# Tuning a minibinder against a Vibrionaceae transcriptional regulator

The target is a transcriptional regulator from Vibrionaceae, or possibly one domain of it.

Target sequence: MHCQKPLYQCFFKAQDRFQDKLTQGGFEPDVIQDYIHSTMNLSSFYEPGAMHENTLLCELFLRRLYFDMLDAIQDPVRSRIFRRVCLDSIHTPLLCLKRFYYHWDDGDIRFLQLQQQLQRIQAPLD

Starting binder: MASFSSDEIDDEFMERLEQFIRSELRFEDPDIIERLRGLFEDFKSDFDDYNTPIIERMREYLDN

Backbone model:
């Protein structure tokens, strides 16, 4: 069995880089992609049907990424480039959440709520 | 110190989450345990409509 420790280390390192608003010049796509990929790797370890299935943890990590990106899109402290790349990339965690929620009886309602939250954000960034 | 319904994530809930981390996930790395506990605390502190469904699922998981 592969150790889950590197998955958590990568996730928290990527999350810390994402949340650090002081060092964004020119690294925005790498920071955002690293956070997305590390989250997908960690959440897939726990996804439905996996050997170590834990749907609570899978949902928690995917939602944290999604809402961190939603908050970043709306955060005026973030650069315009950072917010634009988040907006262009947020479809990836949203699709992961769609696949996750469609395992549940009320999953379409849960996914629609997430999609509506994204639709409420002004698409053009100033 | 106690709040009304706005304290749905109380000390007992967080204590059960810590027991979950220790017993069900079987982490031995204290840095990862501390960071995961912090993630749950961030989730608790960000309680709103976005997080209500995950809080409900956490309660269901911990009760079963």

All structures here are computed, and the effect of each change is inferred from a prediction rather than measured.

## Design 1

Q: In the starting binder, L25 rests on target L57, D29 forms a salt bridge with target K5, F43 grazes target R64 and M58 meets target L56. What does L25→A + D29→M + F43→E + M58→V do?

A: Predicted binding is weaker, and the binder cannot be placed reliably. Shrinking hydrophobic side chains and removing a charge pair may both contribute.

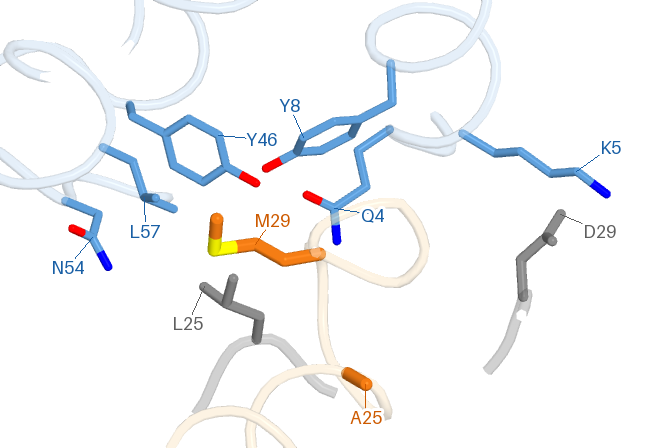
D29→M and L25→A near target K5 and L57, with old side chains gray, new ones orange and target residues blue. These views use one predicted model apiece and draw its polar contacts as dashes; the description keeps to bonds found in a majority of the models.

## Design 2

Q: Binder L25 touches target L57, while binder L39 lies against target F61 and R64. How does L25→V + L39→Y fare?

A: The modelled interaction gets weaker. With no trustworthy pose, the loss cannot be traced to either the smaller valine or the bulkier tyrosine.

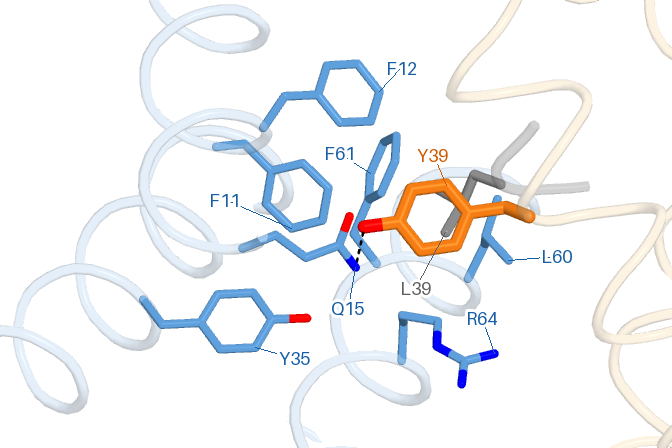
L39→Y beside target F11, F12, F61 and R64.

## Design 3

Q: Binder F20 contacts target L57, and binder F27 meets target Q4 and Y8. Binder R57 pairs with target E59 and touches target W104. What follows from F20→Y + F27→Y + R57→Q?

A: Predicted affinity is lower, so the start remains the running best. The new contacts are uncertain, though neutral glutamine cannot reproduce arginine's salt bridge.

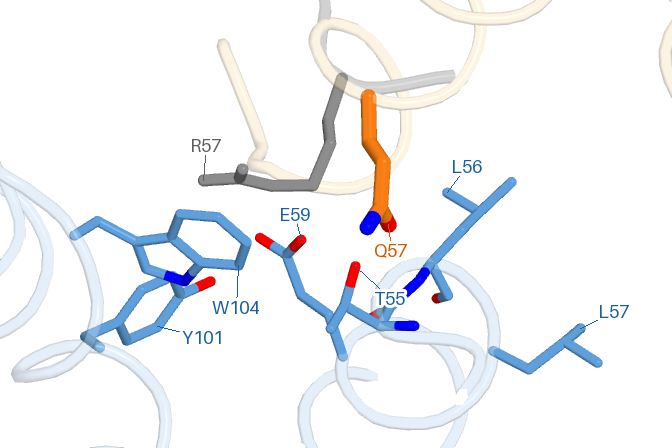
R57→Q near target L56, E59 and W104.

## Design 4

Q: Binder I9, E28 and F47 have no consistent contact with the target. Does I9→L + E28→L + F47→S matter?

A: It is predicted to boost binding and becomes the running best. Binder L28 takes over from F27 against target Q4 and Y8, while binder L9 and S47 stay clear. Binder F20 and F40 also reach target L56. Leucine probably suits the target's Y8 ring better than glutamate, but its effect is not isolated.

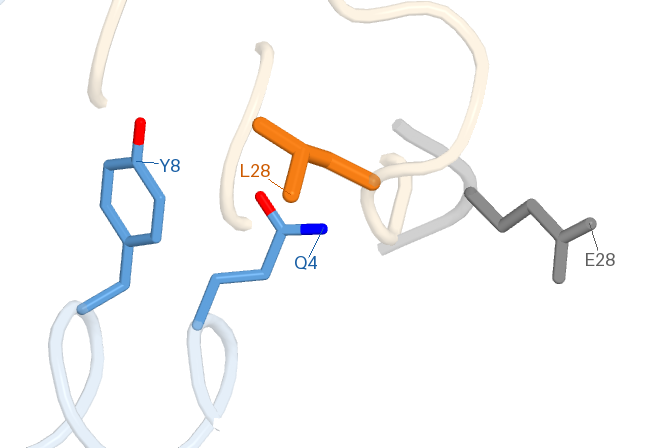
E28→L beside target Q4 and Y8.

## Design 5

Q: In the binder's second helix, L36 touches target Y8 and F61, F43 meets target E59, L60 and R63, and D46 pairs with target R64. Binder Y50 skims the surface around target F67. What about L36→I + F43→W + D46→R + Y50→Q?

A: Predicted binding is much stronger, and all these changes carry forward. Binder W43 extends its reach to target L56, and binder R46 lies on target F67 while forming a salt bridge with target D71. Binder I36 keeps target Y8, and binder Q50 makes no lasting contact. The broader ring and the new charge pair plausibly share the credit.

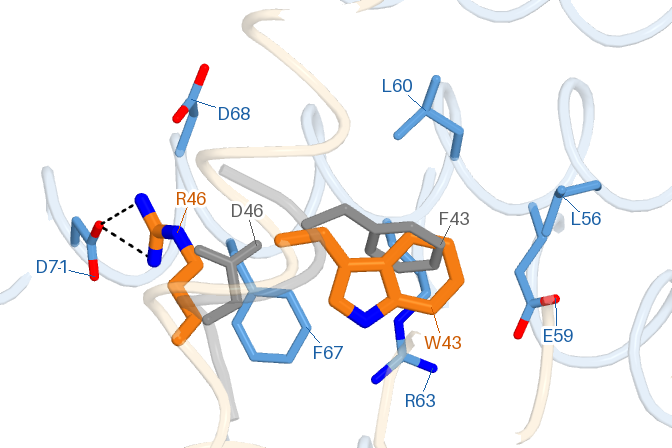
F43→W and D46→R with target L56, R63, F67 and D71.

## Design 6

Q: Binder L28 touches target Y8, and binder R57 pairs with target E59. Binder L39 nestles among target F11, F12, L60, F61 and R64. What does L28→M + L39→Y + R57→F bring?

A: The modelled interaction gets far weaker. Binder M28 keeps target Y8, and binder Y39 adds a hydrogen bond to target Q15. Binder F57 meets target L56, but the salt bridges to target E59 and K5 disappear. Lost charge pairing or crowding by the tyrosine may be responsible.

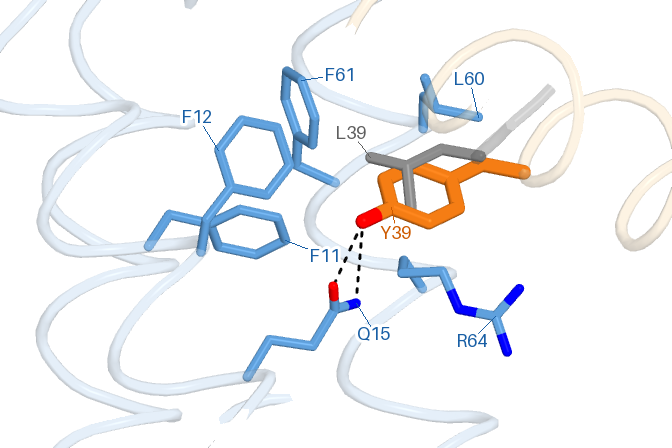
L39→Y among target F11, F12, Q15 and F61.

## Design 7

Q: Binder L25 sits in a loop against target L57. Binder Y61, in the third helix, hydrogen-bonds to target N54 and touches target L56. How does L25→Y + Y61→L compare?

A: Predicted affinity is much lower. Binder Y25 adds contact with target Y46, while binder L61 retains only target L56. Leucine's inability to form the hydrogen bond is a likely cost, and a ring may fit the loop poorly.

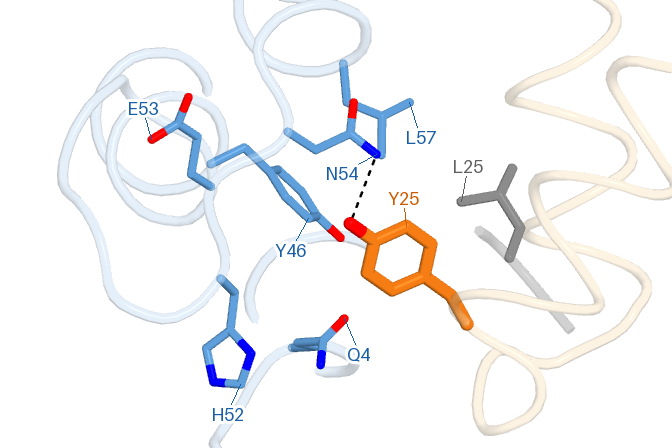
L25→Y near target Y46, N54 and L57.

## Design 8

Q: Neither R16, in the binder's first helix, nor D48, at the start of its third, steadily touches the target. What happens with R16→V + D48→P?

A: The modelled interaction gets stronger, making this the running best. The new residues also stay off the target, but hydrogen bonds appear from binder S47 to target R63 and from binder Y61 to the target's T55 backbone. Binder D42 loses its salt bridge to target R64. The benefit seems indirect, perhaps because proline restrains the helix start, though valine could also contribute.

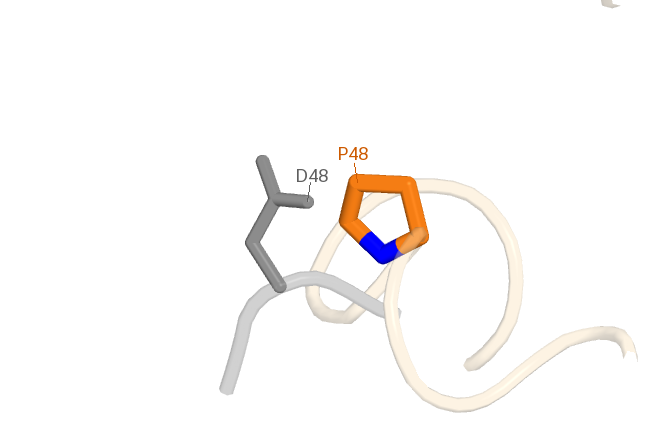
D48→P, with no target residue close enough to draw.

## Design 9

Q: Binder E24 brushes target N54, and binder R46 engages target F67 and D71. What is the effect of E24→D + R46→W?

A: The pair is predicted to diminish binding sharply. Binder D24 gains a hydrogen bond to target N54, and binder W46 still covers target F67. Tryptophan has no charge to offer target D71, which suggests that covering the ring is not enough.

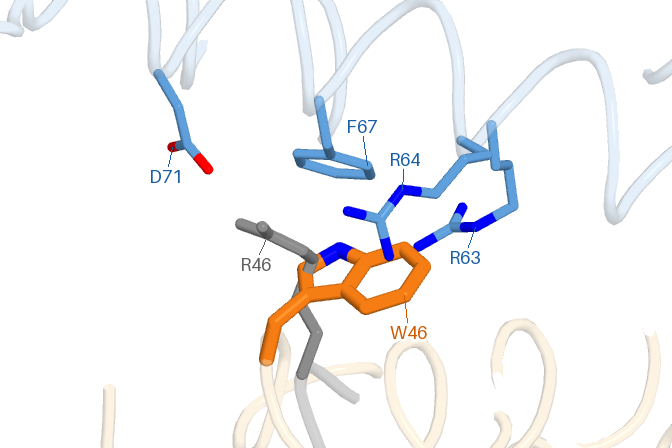
R46→W beside target F67 and D71.

## Design 10

Q: Binder R46 contacts target F67 and D71, while binder Q50 only grazes target R63. Where does R46→K + Q50→R lead?

A: Predicted binding is far weaker. Neither new side chain settles on the target, and binder S47 loses its hydrogen bond to target R63. Positive charge alone appears insufficient: arginine's longer reach and flat tip may let it lie on a ring while pairing with an acid.

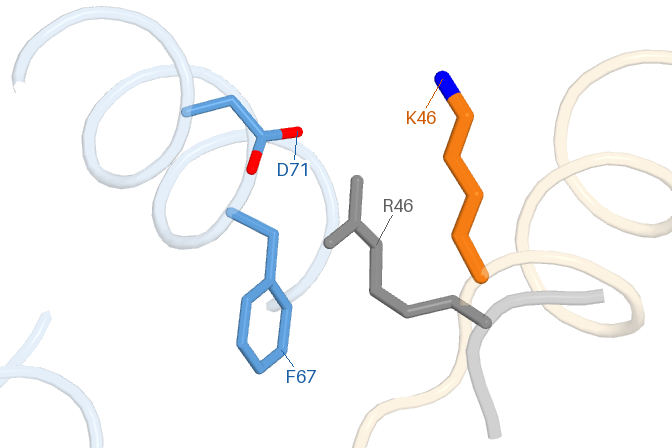
R46→K with target F67 and D71.

## Design 11

Q: Binder F20 covers target L56 and L57, binder I36 meets target Y8, and binder R46 engages target F67 and D71. How does F20→D + I36→T + R46→L turn out?

A: Predicted affinity falls steeply. Binder D20 and L46 have no stable partners, and T36 only skims the target. Polar side chains probably match these hydrophobic patches poorly, compounding the loss of the salt bridge.

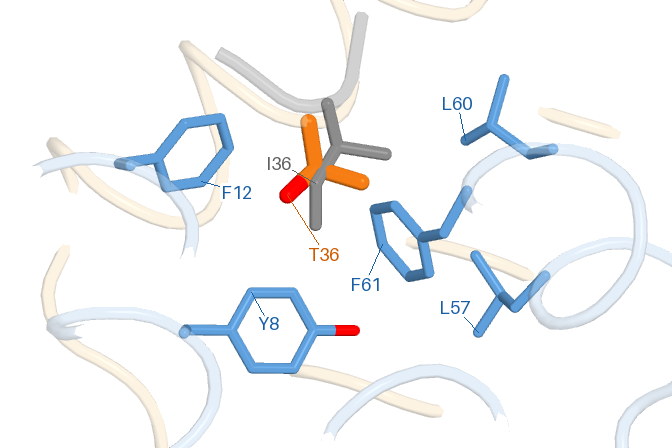
I36→T near target Y8, F12 and F61.

## Design 12

Q: Binder F20 lies on target L56 and L57, binder I32 on target Y8, and binder L39 among the target's phenylalanines. Binder S47 hydrogen-bonds to target R63. What does F20→N + I32→V + L39→R + S47→D do?

A: The modelled interaction gets much weaker, and no dependable pose emerges. Putting arginine's charge into a largely hydrophobic pocket is one possible cause, but there are no contacts to confirm it.

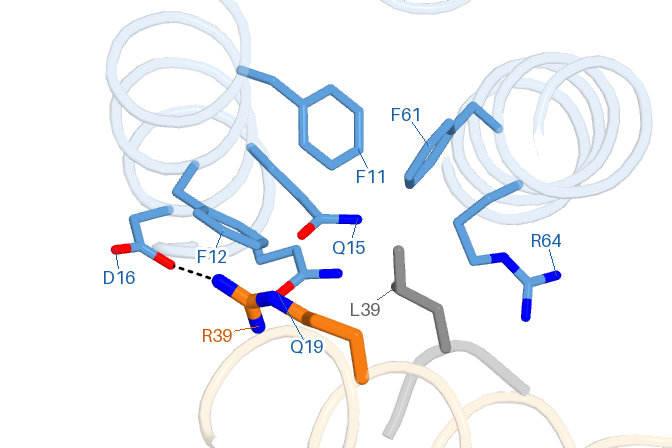
L39→R beside target F11, F12, F61 and R64.

## Design 13

Q: Binder R22 is off the interface, I32 touches target Y8, and binder R46 engages target F67 and D71. Binder Q50 brushes target R63. What comes of R22→K + I32→D + R46→Q + Q50→R?

A: Predicted binding is much weaker. Binder K22 and Q46 lack steady contacts, but R50 takes over target F67 and D71. Binder D32 shifts to target F12, and binder L39 loses target F11 and F12. An acid beside these rings may cost more than the relocated arginine recovers.

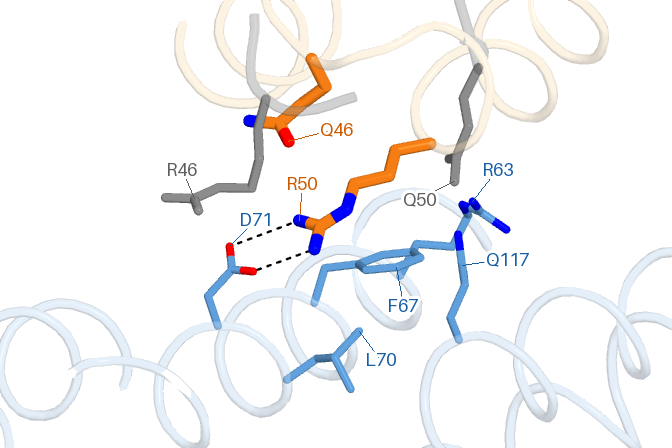
Q50→R and R46→Q near target R63, F67 and D71.

## Design 14

Q: Binder D42 grazes target R64, and binder R46 pairs with target D71. Binder R57 and Y61 together hold target N54, T55, L56 and E59. What about D42→E + R46→I + R57→Y + Y61→G?

A: This set is predicted to diminish binding greatly. Binder E42 forms a salt bridge with target R64, but binder I46 and G61 disengage, and Y57 keeps only target L56. The lost polar contacts likely outweigh the gain.

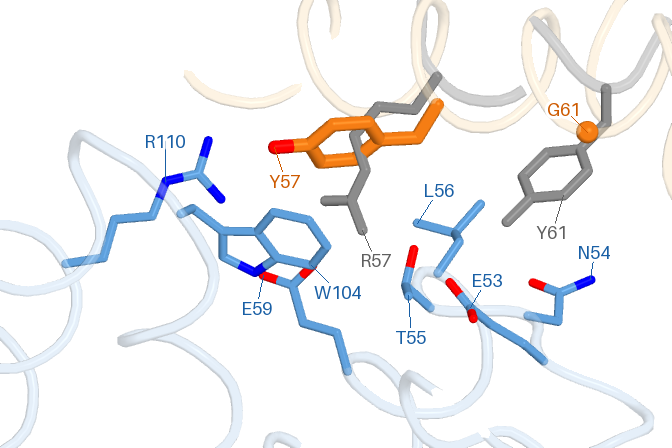
R57→Y and Y61→G with target N54, T55, L56 and E59.

## Design 15

Q: Binder L39 and F40 cover the hydrophobic surface around target L60. Binder R46 pairs with target D71, and binder Y61 bonds to target N54 and T55. How does L39→E + F40→Y + R46→I + Y61→N fare?

A: Predicted affinity is far lower. Binder E39 trades the aromatic contacts for polar bonds to target Q15 and R64, and binder Y40 bonds to the target's L56 backbone. Binder I46 and N61 make little or no contact. The new bonds apparently cannot replace those interactions.

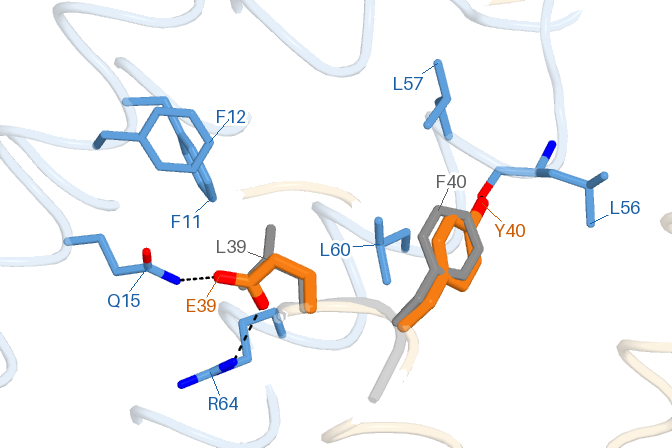
L39→E and F40→Y among target F12, Q15, L56 and R64.

## Design 16

Q: Binder R26, in a loop, and G38, in the second helix, have no regular target partners. What follows from R26→S + G38→D?

A: Predicted binding is essentially unchanged, and the running best stays. Neither new residue engages the target, which probably explains the tolerance.

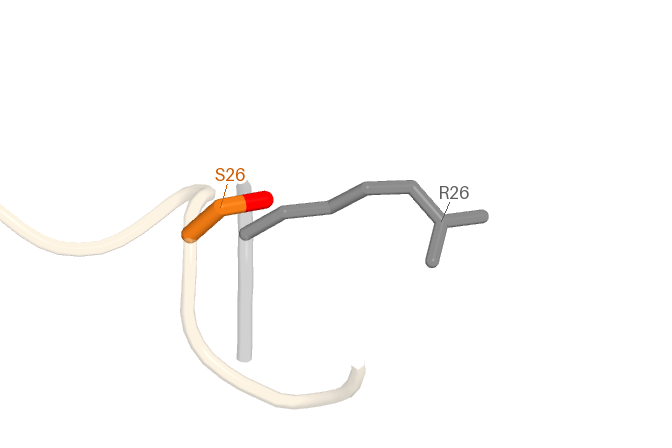
R26→S, with no target residue near enough to show.

## Design 17

Q: Binder E24 brushes target N54, and binder L25 and F40 share target L57. Binder R57 bonds to the target's T55 backbone and pairs with its E59. What does E24→M + L25→F + F40→Y + R57→S bring?

A: The modelled interaction gets much weaker. Binder M24, F25 and Y40 keep their predecessors' partners, whereas S57 retains only target L56. Losing arginine's polar contacts is the most visible explanation, although the added bulk may matter too.

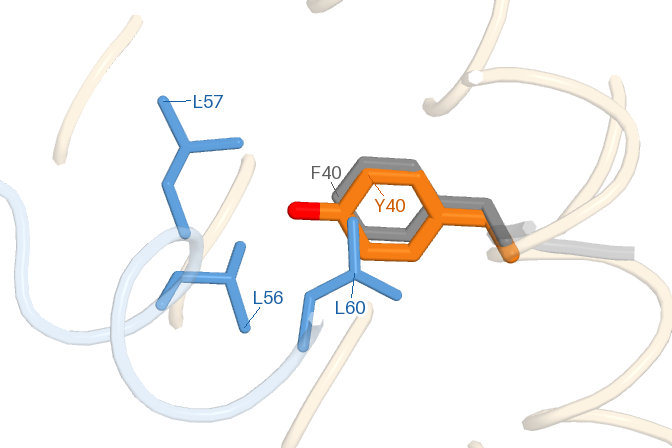
F40→Y beside target L56, L57 and L60.

## Design 18

Q: Binder L25 rests on target L57, and binder Q50 lightly meets target R63. What happens with L25→Y + Q50→F?

A: Predicted affinity is much lower. Binder Y25 keeps target L57 and adds a hydrogen bond to target Y8, while binder F50 finds no steady partner. These contacts do not explain the drop.

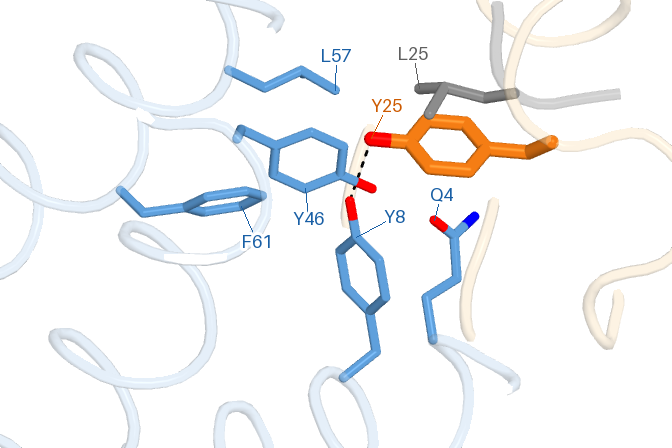
L25→Y near target Y8, Y46 and L57.

## Design 19

Q: Binder F20 covers target L56 and L57, binder R35 engages target F12, Q15 and D16, and binder I54 grazes target L56. How does F20→L + R35→K + I54→V compare?

A: Predicted binding is far weaker. Binder K35 keeps target F12 and D16 but loses the hydrogen bond to target Q15. Binder L20 and V54 only skim target L56. Each change is chemically conservative, but their losses of reach may add up.

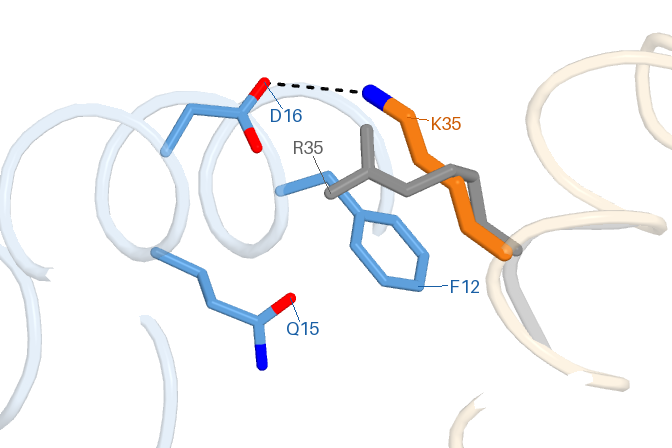
R35→K with target F12, Q15 and D16.

## The overall best and what the target wants

Design 8 is the overall best, with far stronger predicted binding than the start. It carries I9→L + R16→V + E28→L + L36→I + F43→W + D46→R + F47→S + D48→P + Y50→Q.

Final binder: MASFSSDELDDEFMEVLEQFIRSELRFLDPDIIERIRGLFEDWKSRSPDQNTPIIERMREYLDN

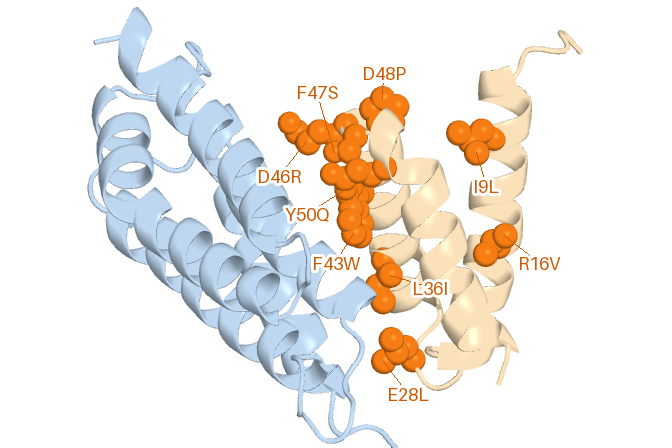
The final complex, with the target pale blue, the binder pale orange and side chains that differ from the start as orange spheres.

The predictions favor a hydrophobic center. Binder F20, L25, F40, W43 and M58 cover the patch formed by target L56, L57 and L60. Aliphatic side chains at binder positions 28, 32 and 36 surround target Y8, and binder L39 fits among target F11, F12 and F61.

Around that center they favor long polar side chains: binder R35 for target Q15 and D16, binder R46 for target F67 and D71, binder R57 for target E59, and binder Y61 for target N54 and T55. Binder D29 and S47 add links to target K5 and R63, and the binder's V16 and P48, taken together, appear to help from outside the interface.

Because the changes come in groups, each position's role remains an inference. The predictions argue against putting polar or charged residues at binder positions 20, 32, 36 and 39, resizing binder L25, or replacing binder Y61. They also favor keeping the interface arginines, even over lysine.